The binder covers a mostly helical surface of the LprI-like N-terminal domain-containing protein from Bordetella, where charged side chains mingle with alanines, leucines and a tyrosine. Every structure and outcome here is a model prediction, so experiments might tell a different story.

Target sequence: MNACEAAIGNQPRTAMQACLSSRLKNAQENLQRAYARARDELKAIDSSATPHALQALKASRESFNVFMDKECKRQGAAMLGGSGSGDVELACQVALTRWRADALRQD

Starting binder, a nanobody: EVQLQASGGGLVQAGGSLRLSCAASRSISKYASSGWYRQAPGKQRELVASILSDGSTKYPDSVKGRFAISRDNAENTVYLQMNSLKPEDTAVYYCNTDDDNLNEFWGQGTQVTVSS

The predicted pose of the binder on its target:
């Protein structure tokens, strides 16, 4: 269930895209903050291992972005041209972006 | 891409002060961290000041209490105030910052020479 189904209730389906886009923007800001915190915690430690950990964080970010793009397009394509394929893709992006931000905070 | 221009170096007598500037070609991200590093001849580059995304600062013991890093987002500039300079502070000073993609960008160095 995507995060916007309860929020829009009986509103027209065009409200779904607006709701999901707003949630994605918020999730993207939270993820950006989580990356900055993770980087800054490594820099504050300033270990001889810090440069390797920073490179791993950057590489992991790049791989996550590619994965999310492909997976969410896969989910949309699985609708086989059905209505709501764009909603499915966008809902996938919201969910994965939120998951990634939460995962970075658990470190 | 962010381009950084470091300036403000020069020759100063021991006990003197200098203020280094690191101007960015465009806005510095509010999530960025920035730093100043130095490298003396024959030595490894070392951190001398950092300012993290939350505004907190860090300094190695060799400069703590004498150097202060600051950031002016309206001018897209990071500063290093260097007081009570010692001959041991003689080095080329480099600034860096990162962007929202965790890429680091470095300025060209500015020479600081402290005479006894």

Residues are numbered sequentially along each chain, not by an antibody scheme. Each design makes replacements in the template, the best binder so far, and is compared with it. The template changes only where stated.

## Design 1

Would the D100T+N101M variant be a stronger or a weaker candidate for binding the target? Weaker, the prediction suggests. In CDR3, T100 gives up packing against target Q32, while M101 still rests on target R61 but loses asparagine's hydrogen bond to it. Either loss could matter.

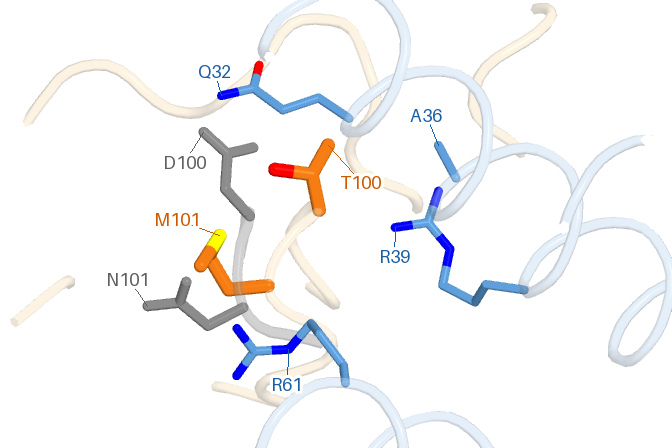
D100T+N101M near target Q32, R39 and R61, with old side chains gray, new ones orange and target residues blue. Dashes in these pictures mark polar contacts in a single prediction; the text counts only contacts that most of the models share.

## Design 2

Does L52Y make this binder stickier to the target? Yes, it is predicted to be stickier. In CDR2, leucine packs against target D40, whereas the longer tyrosine also reaches A44, and that wider coverage plausibly helps. This design becomes the template.

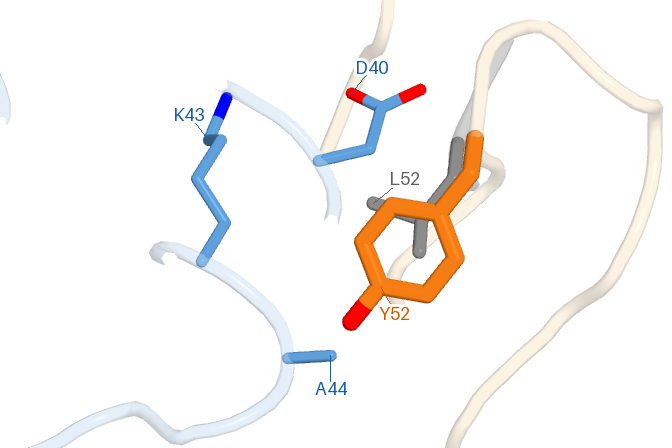
L52Y beside target D40, K43 and A44.

## Design 3

Tighter or looser binding after S33F+N101D? Tighter, by prediction. CDR1's F33 trades serine's hydrogen bonds to target R39, D40 and K43 for packing against R39 and K43, whose long hydrocarbon stems suit a ring. D101 turns a hydrogen bond with target R61 into a salt bridge. Either may help, and both enter the template.

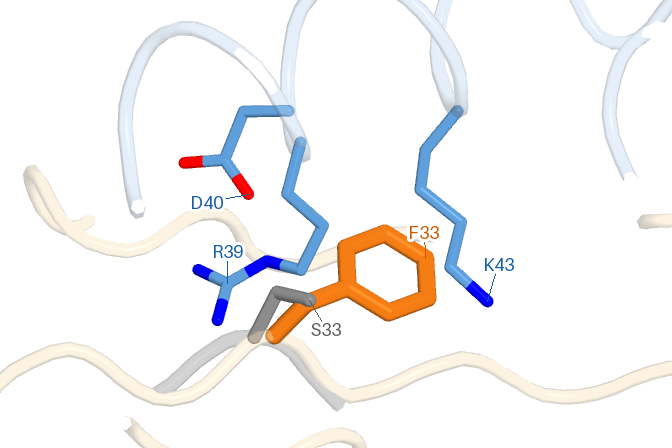
S33F among target R39, D40 and K43.

## Design 4

Is F33W+D100G a stronger or a weaker candidate? Weaker, as modelled. W33 meets the same target residues as phenylalanine, and G100 only grazes target Q32. Binder L47 and N96 also lose their contacts with target D46 and K43. Extra bulk or a floppier CDR3 could be responsible.

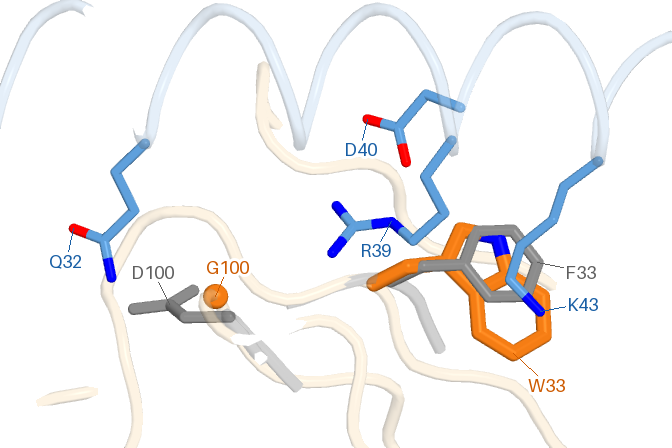
F33W+D100G with target Q32, R39, D40 and K43.

## Design 5

Does N103S make the binder stickier? No, the prediction is less sticky. CDR3's asparagine hydrogen-bonds to target K58, which the shorter serine hardly reaches. Nothing else is replaced, so the amide's reach probably matters.

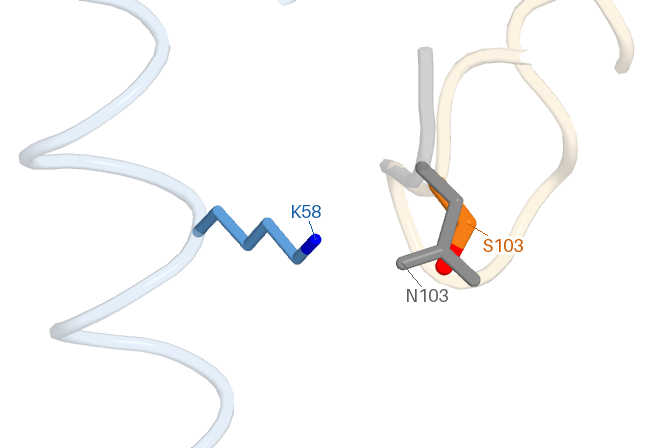
N103S beside target K58.

## Design 6

Tighter or looser after F33M+Y52L? Looser, in the computation. M33 packs against target D40 and K43 but leaves R39, while L52 loses target A44 and only brushes D40. Undoing the helpful tyrosine is a likely cost, though methionine may contribute.

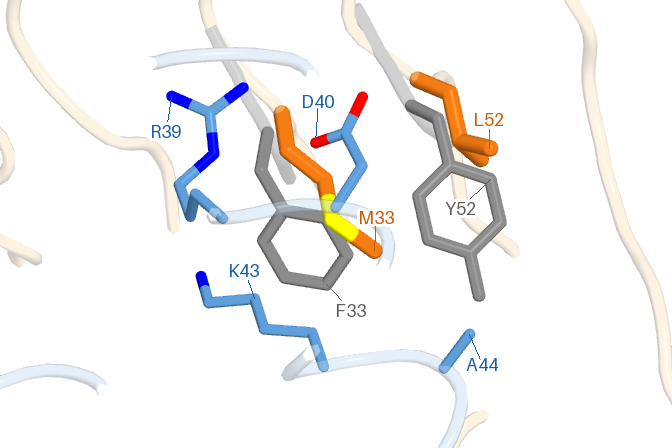
F33M+Y52L facing target R39, D40, K43 and A44.

## Design 7

Would F33S+L102F be a stronger or a weaker candidate? It is expected to be weaker. S33 swaps ring packing for hydrogen bonds to target D40 and K43. In CDR3, F102 touches target R39, L57, K58 and R61 just as leucine does. The lost ring at 33 is a suspect, but the effects cannot be separated.

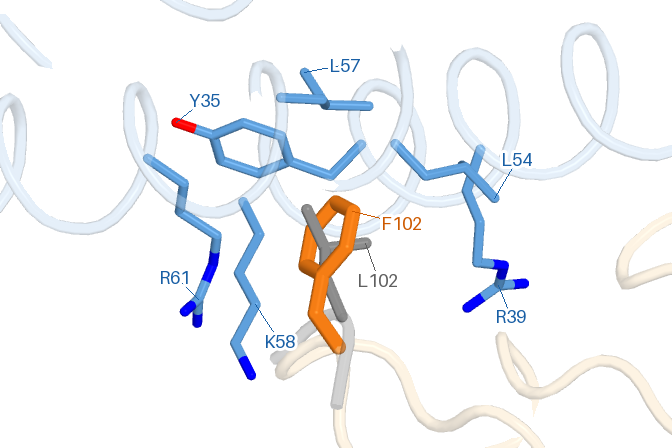
L102F among target Y35, R39, L57, K58 and R61.

## Design 8

Is the binder stickier with F33M+S53T? No, it is predicted to be far less sticky. M33 retains only target K43. CDR2's T53 keeps serine's hydrogen bonds to target D40 and adds one to R39, yet binder K30 and Y31 lose hold of target E29. The replacements may unsettle CDR1 as a whole.

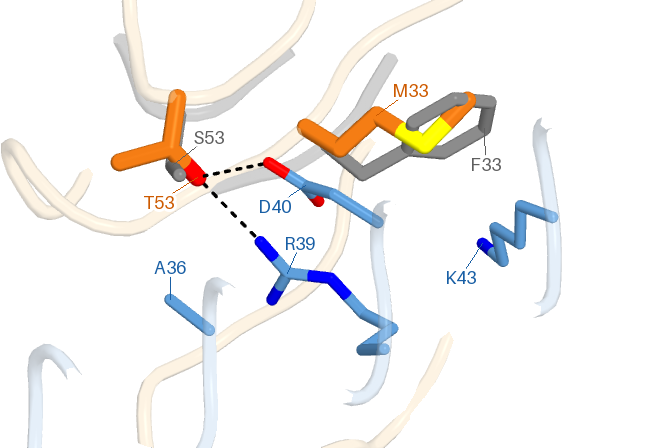
F33M+S53T near target A36, R39, D40 and K43.

## Design 9

Tighter or looser after S53W? Neither, really, as predicted. Tryptophan spreads over target R33, A36, R37 and D40 and keeps the backbone hydrogen bond to D40, but sacrifices serine's side-chain bond. Gain and loss may cancel, and the template stays.

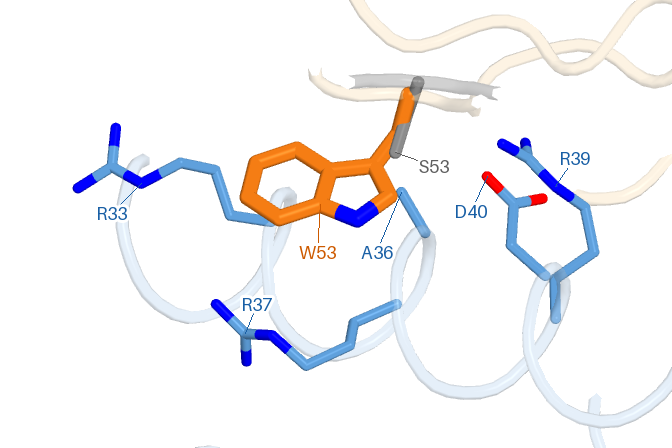
S53W against target R33, A36, R37 and D40.

## Design 10

Is Y31L+F33R a stronger or a weaker candidate? Far weaker, the model suggests. CDR1's Y31 lies against target E29, Q32 and R33, but leucine makes no lasting contact. Binder R33 gives up phenylalanine's packing for a salt bridge with target D40, and the binder shifts position. The two rings may help seat it.

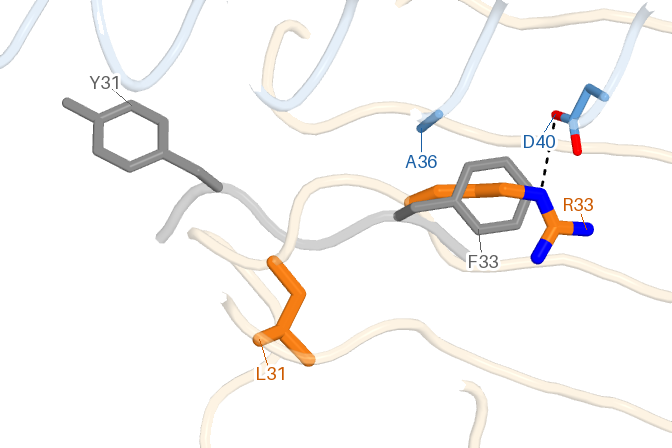
Y31L+F33R near target A36 and D40, with the old binder laid onto the new pose.

## Design 11

Does D99E+N103Y make the binder stickier? No, far less sticky by prediction. In the template's CDR3, D99's backbone hydrogen-bonds to target R39, and N103 bonds to target K58. The variant cannot be placed reliably on the target, so contacts cannot explain the drop.

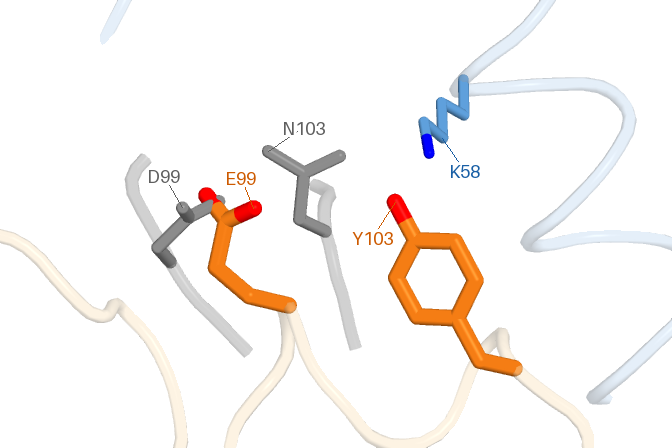
D99E+N103Y with target K58, the variant laid onto the earlier design's pose.

## Design 12

Tighter or looser after F33Y+L102G? Looser is the expectation. Y33 preserves the packing against target R39 and K43. Glycine, however, vacates leucine's place among target R39, L57, K58 and R61, only skimming the last two. That missing hydrophobic side chain is the likelier cause.

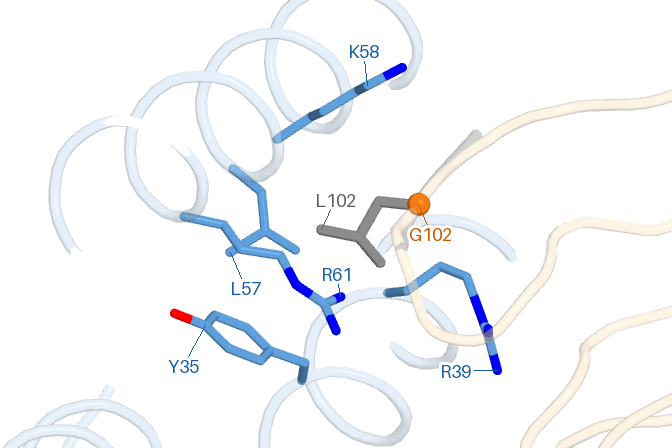
L102G among target Y35, R39, L57, K58 and R61.

## Design 13

Would Y52Q+S53W be a stronger or a weaker candidate? Stronger, according to the model. Q52 keeps target D40 but releases A44, and W53 again covers target R33, A36, R37 and D40. Binder F33 exchanges its contact with target R39 for one with D40.

S53W alone is neutral, so glutamine appears to make the difference in its company. The contacts do not show why, though a slimmer neighbour might accommodate tryptophan better. This design becomes the template.

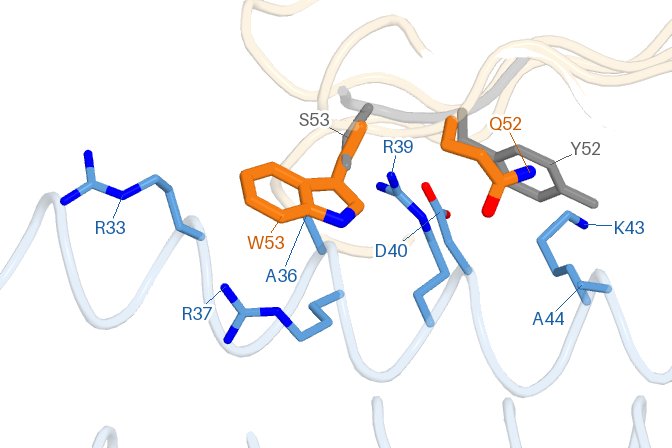
Y52Q+S53W along target R33, A36, R37, D40 and A44.

## Design 14

Is the binder stickier with A32D+N96G? No, it is modelled as less sticky. CDR1's position 32 hardly meets target R39 before or after, so the added charge finds no salt bridge. G96 loses asparagine's hydrogen bond to target K43 and may loosen the base of CDR3.

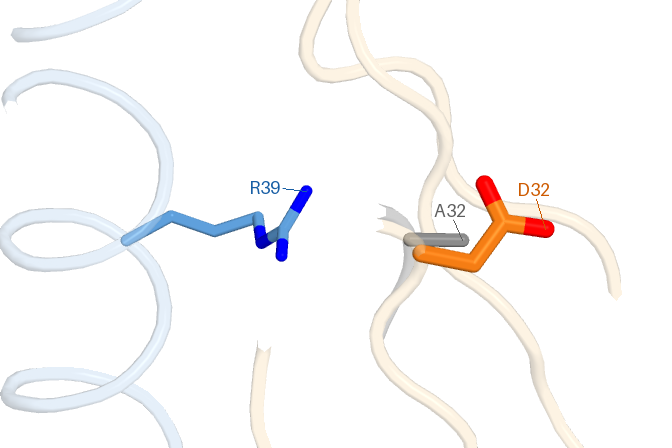
A32D near target R39.

## Design 15

Tighter or looser after Y31D+D101G? Looser, the prediction says. D31 hydrogen-bonds to target Q32 but abandons tyrosine's packing against E29, Q32 and R33. G101 forfeits the salt bridge with target R61. Both are plausible costs.

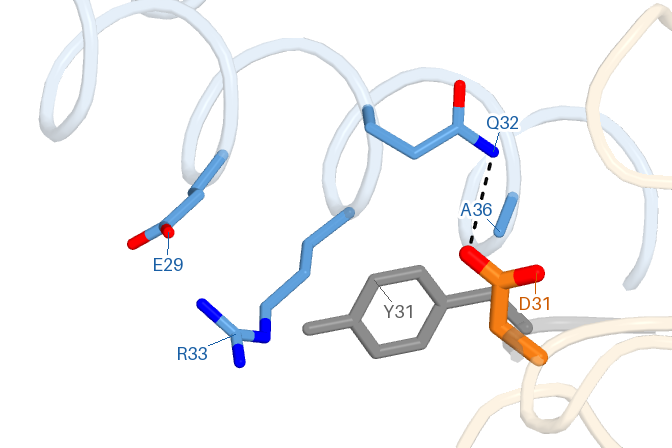
Y31D facing target E29, Q32, R33 and A36.

## Design 16

Is K58S+D98Y a stronger or a weaker candidate? Far weaker, as computed. The binder's own K58, in CDR2, only grazes target A44, and serine loses even that. CDR3's Y98 still packs against target R39 and K43 but lacks aspartate's salt bridge to K43 and backbone bond to R39. Losing that charge pairing seems the larger cost.

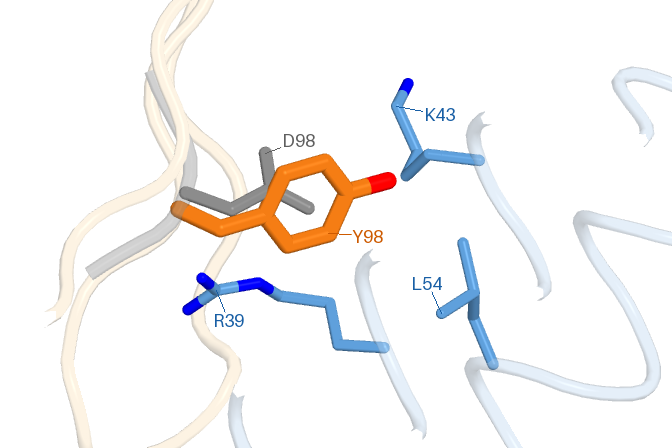
D98Y near target R39, K43 and L54.

## Design 17

Does F33I+D101G make the binder stickier? No, it is expected to be far less sticky. The replacements remove the ring lying against target D40 and K43 and the acid paired with target R61. No dependable binding arrangement emerges, so the cause remains uncertain.

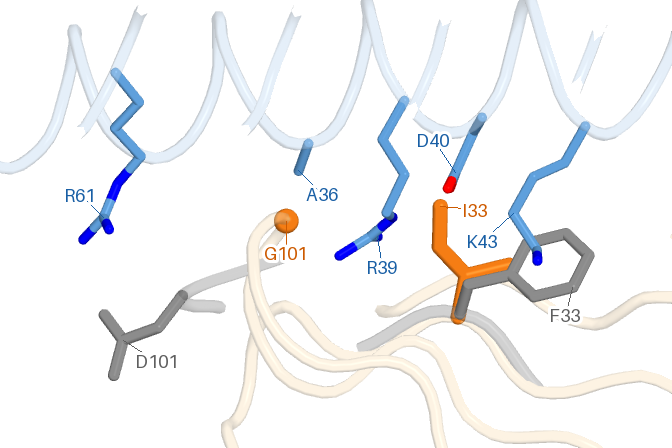
F33I+D101G with target R39, D40, K43 and R61, the variant laid onto the earlier design's pose.

## Design 18

Tighter or looser after N96K+D98E? Much looser, by prediction. Where asparagine offers target K43 a hydrogen bond, K96 brings a like charge close to it. E98 keeps the salt bridge to K43 but loses aspartate's contacts with target R39. Repulsion and poorer fit may both contribute.

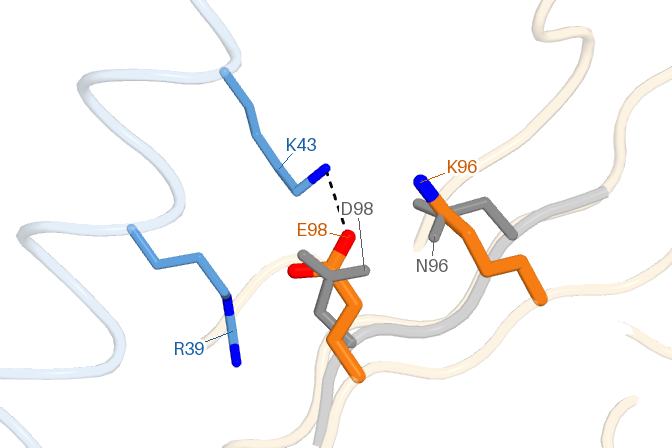
N96K+D98E beside target R39 and K43.

## Design 19

Would Y31F be a stronger or a weaker candidate? Neither; the two are predicted to be about equivalent. Phenylalanine keeps the packing against target E29, Q32 and R33 and the backbone bond to R39, while losing the hydrogen bonds to E29 and R33. The ring seems to matter more than the hydroxyl. The template stays.

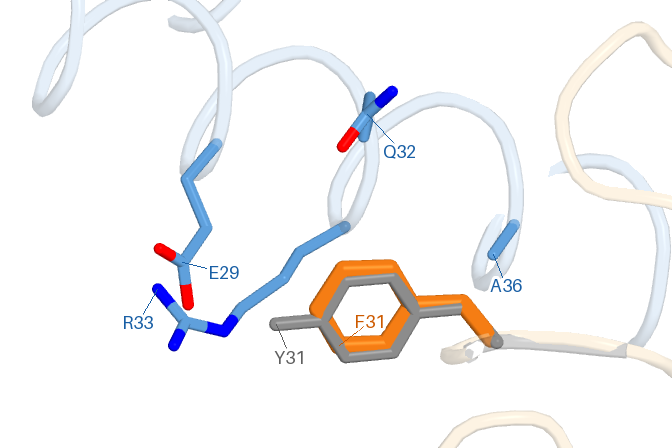
Y31F against target E29, Q32, R33 and A36.

## What the target favors

The best binder is design 13, which carries S33F+L52Q+S53W+N101D relative to the start. It is predicted to bind far better than the starting nanobody, with a confidently modelled interface.

Final sequence: EVQLQASGGGLVQAGGSLRLSCAASRSISKYAFSGWYRQAPGKQRELVASIQWDGSTKYPDSVKGRFAISRDNAENTVYLQMNSLKPEDTAVYYCNTDDDDLNEFWGQGTQVTVSS

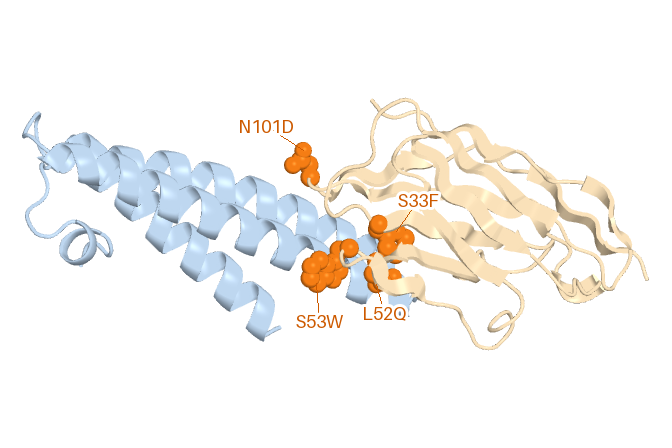
The final complex, target pale blue and binder pale orange, with side chains that differ from the start as orange spheres.

The predictions favor rings laid along the target's helical face: tyrosine or phenylalanine at binder position 31 over target E29, Q32 and R33, and phenylalanine at 33 against target D40 and K43. Tryptophan at 53, covering target R33, A36, R37 and D40, pays off when paired with glutamine at 52.

In CDR3, they favor acidic or amide partners for the target's positive charges: binder N96 and D98 for K43, D101 for R61, and N103 for K58. Binder L102 supplies a hydrophobic anchor among target Y35, R39, L57, K58 and R61.

The predictions discourage shortening N103, putting glycine at CDR3's contact positions, stripping the CDR1 rings, and placing a positive charge beside target K43. Most of these preferences come from paired replacements, so individual contributions remain inferences.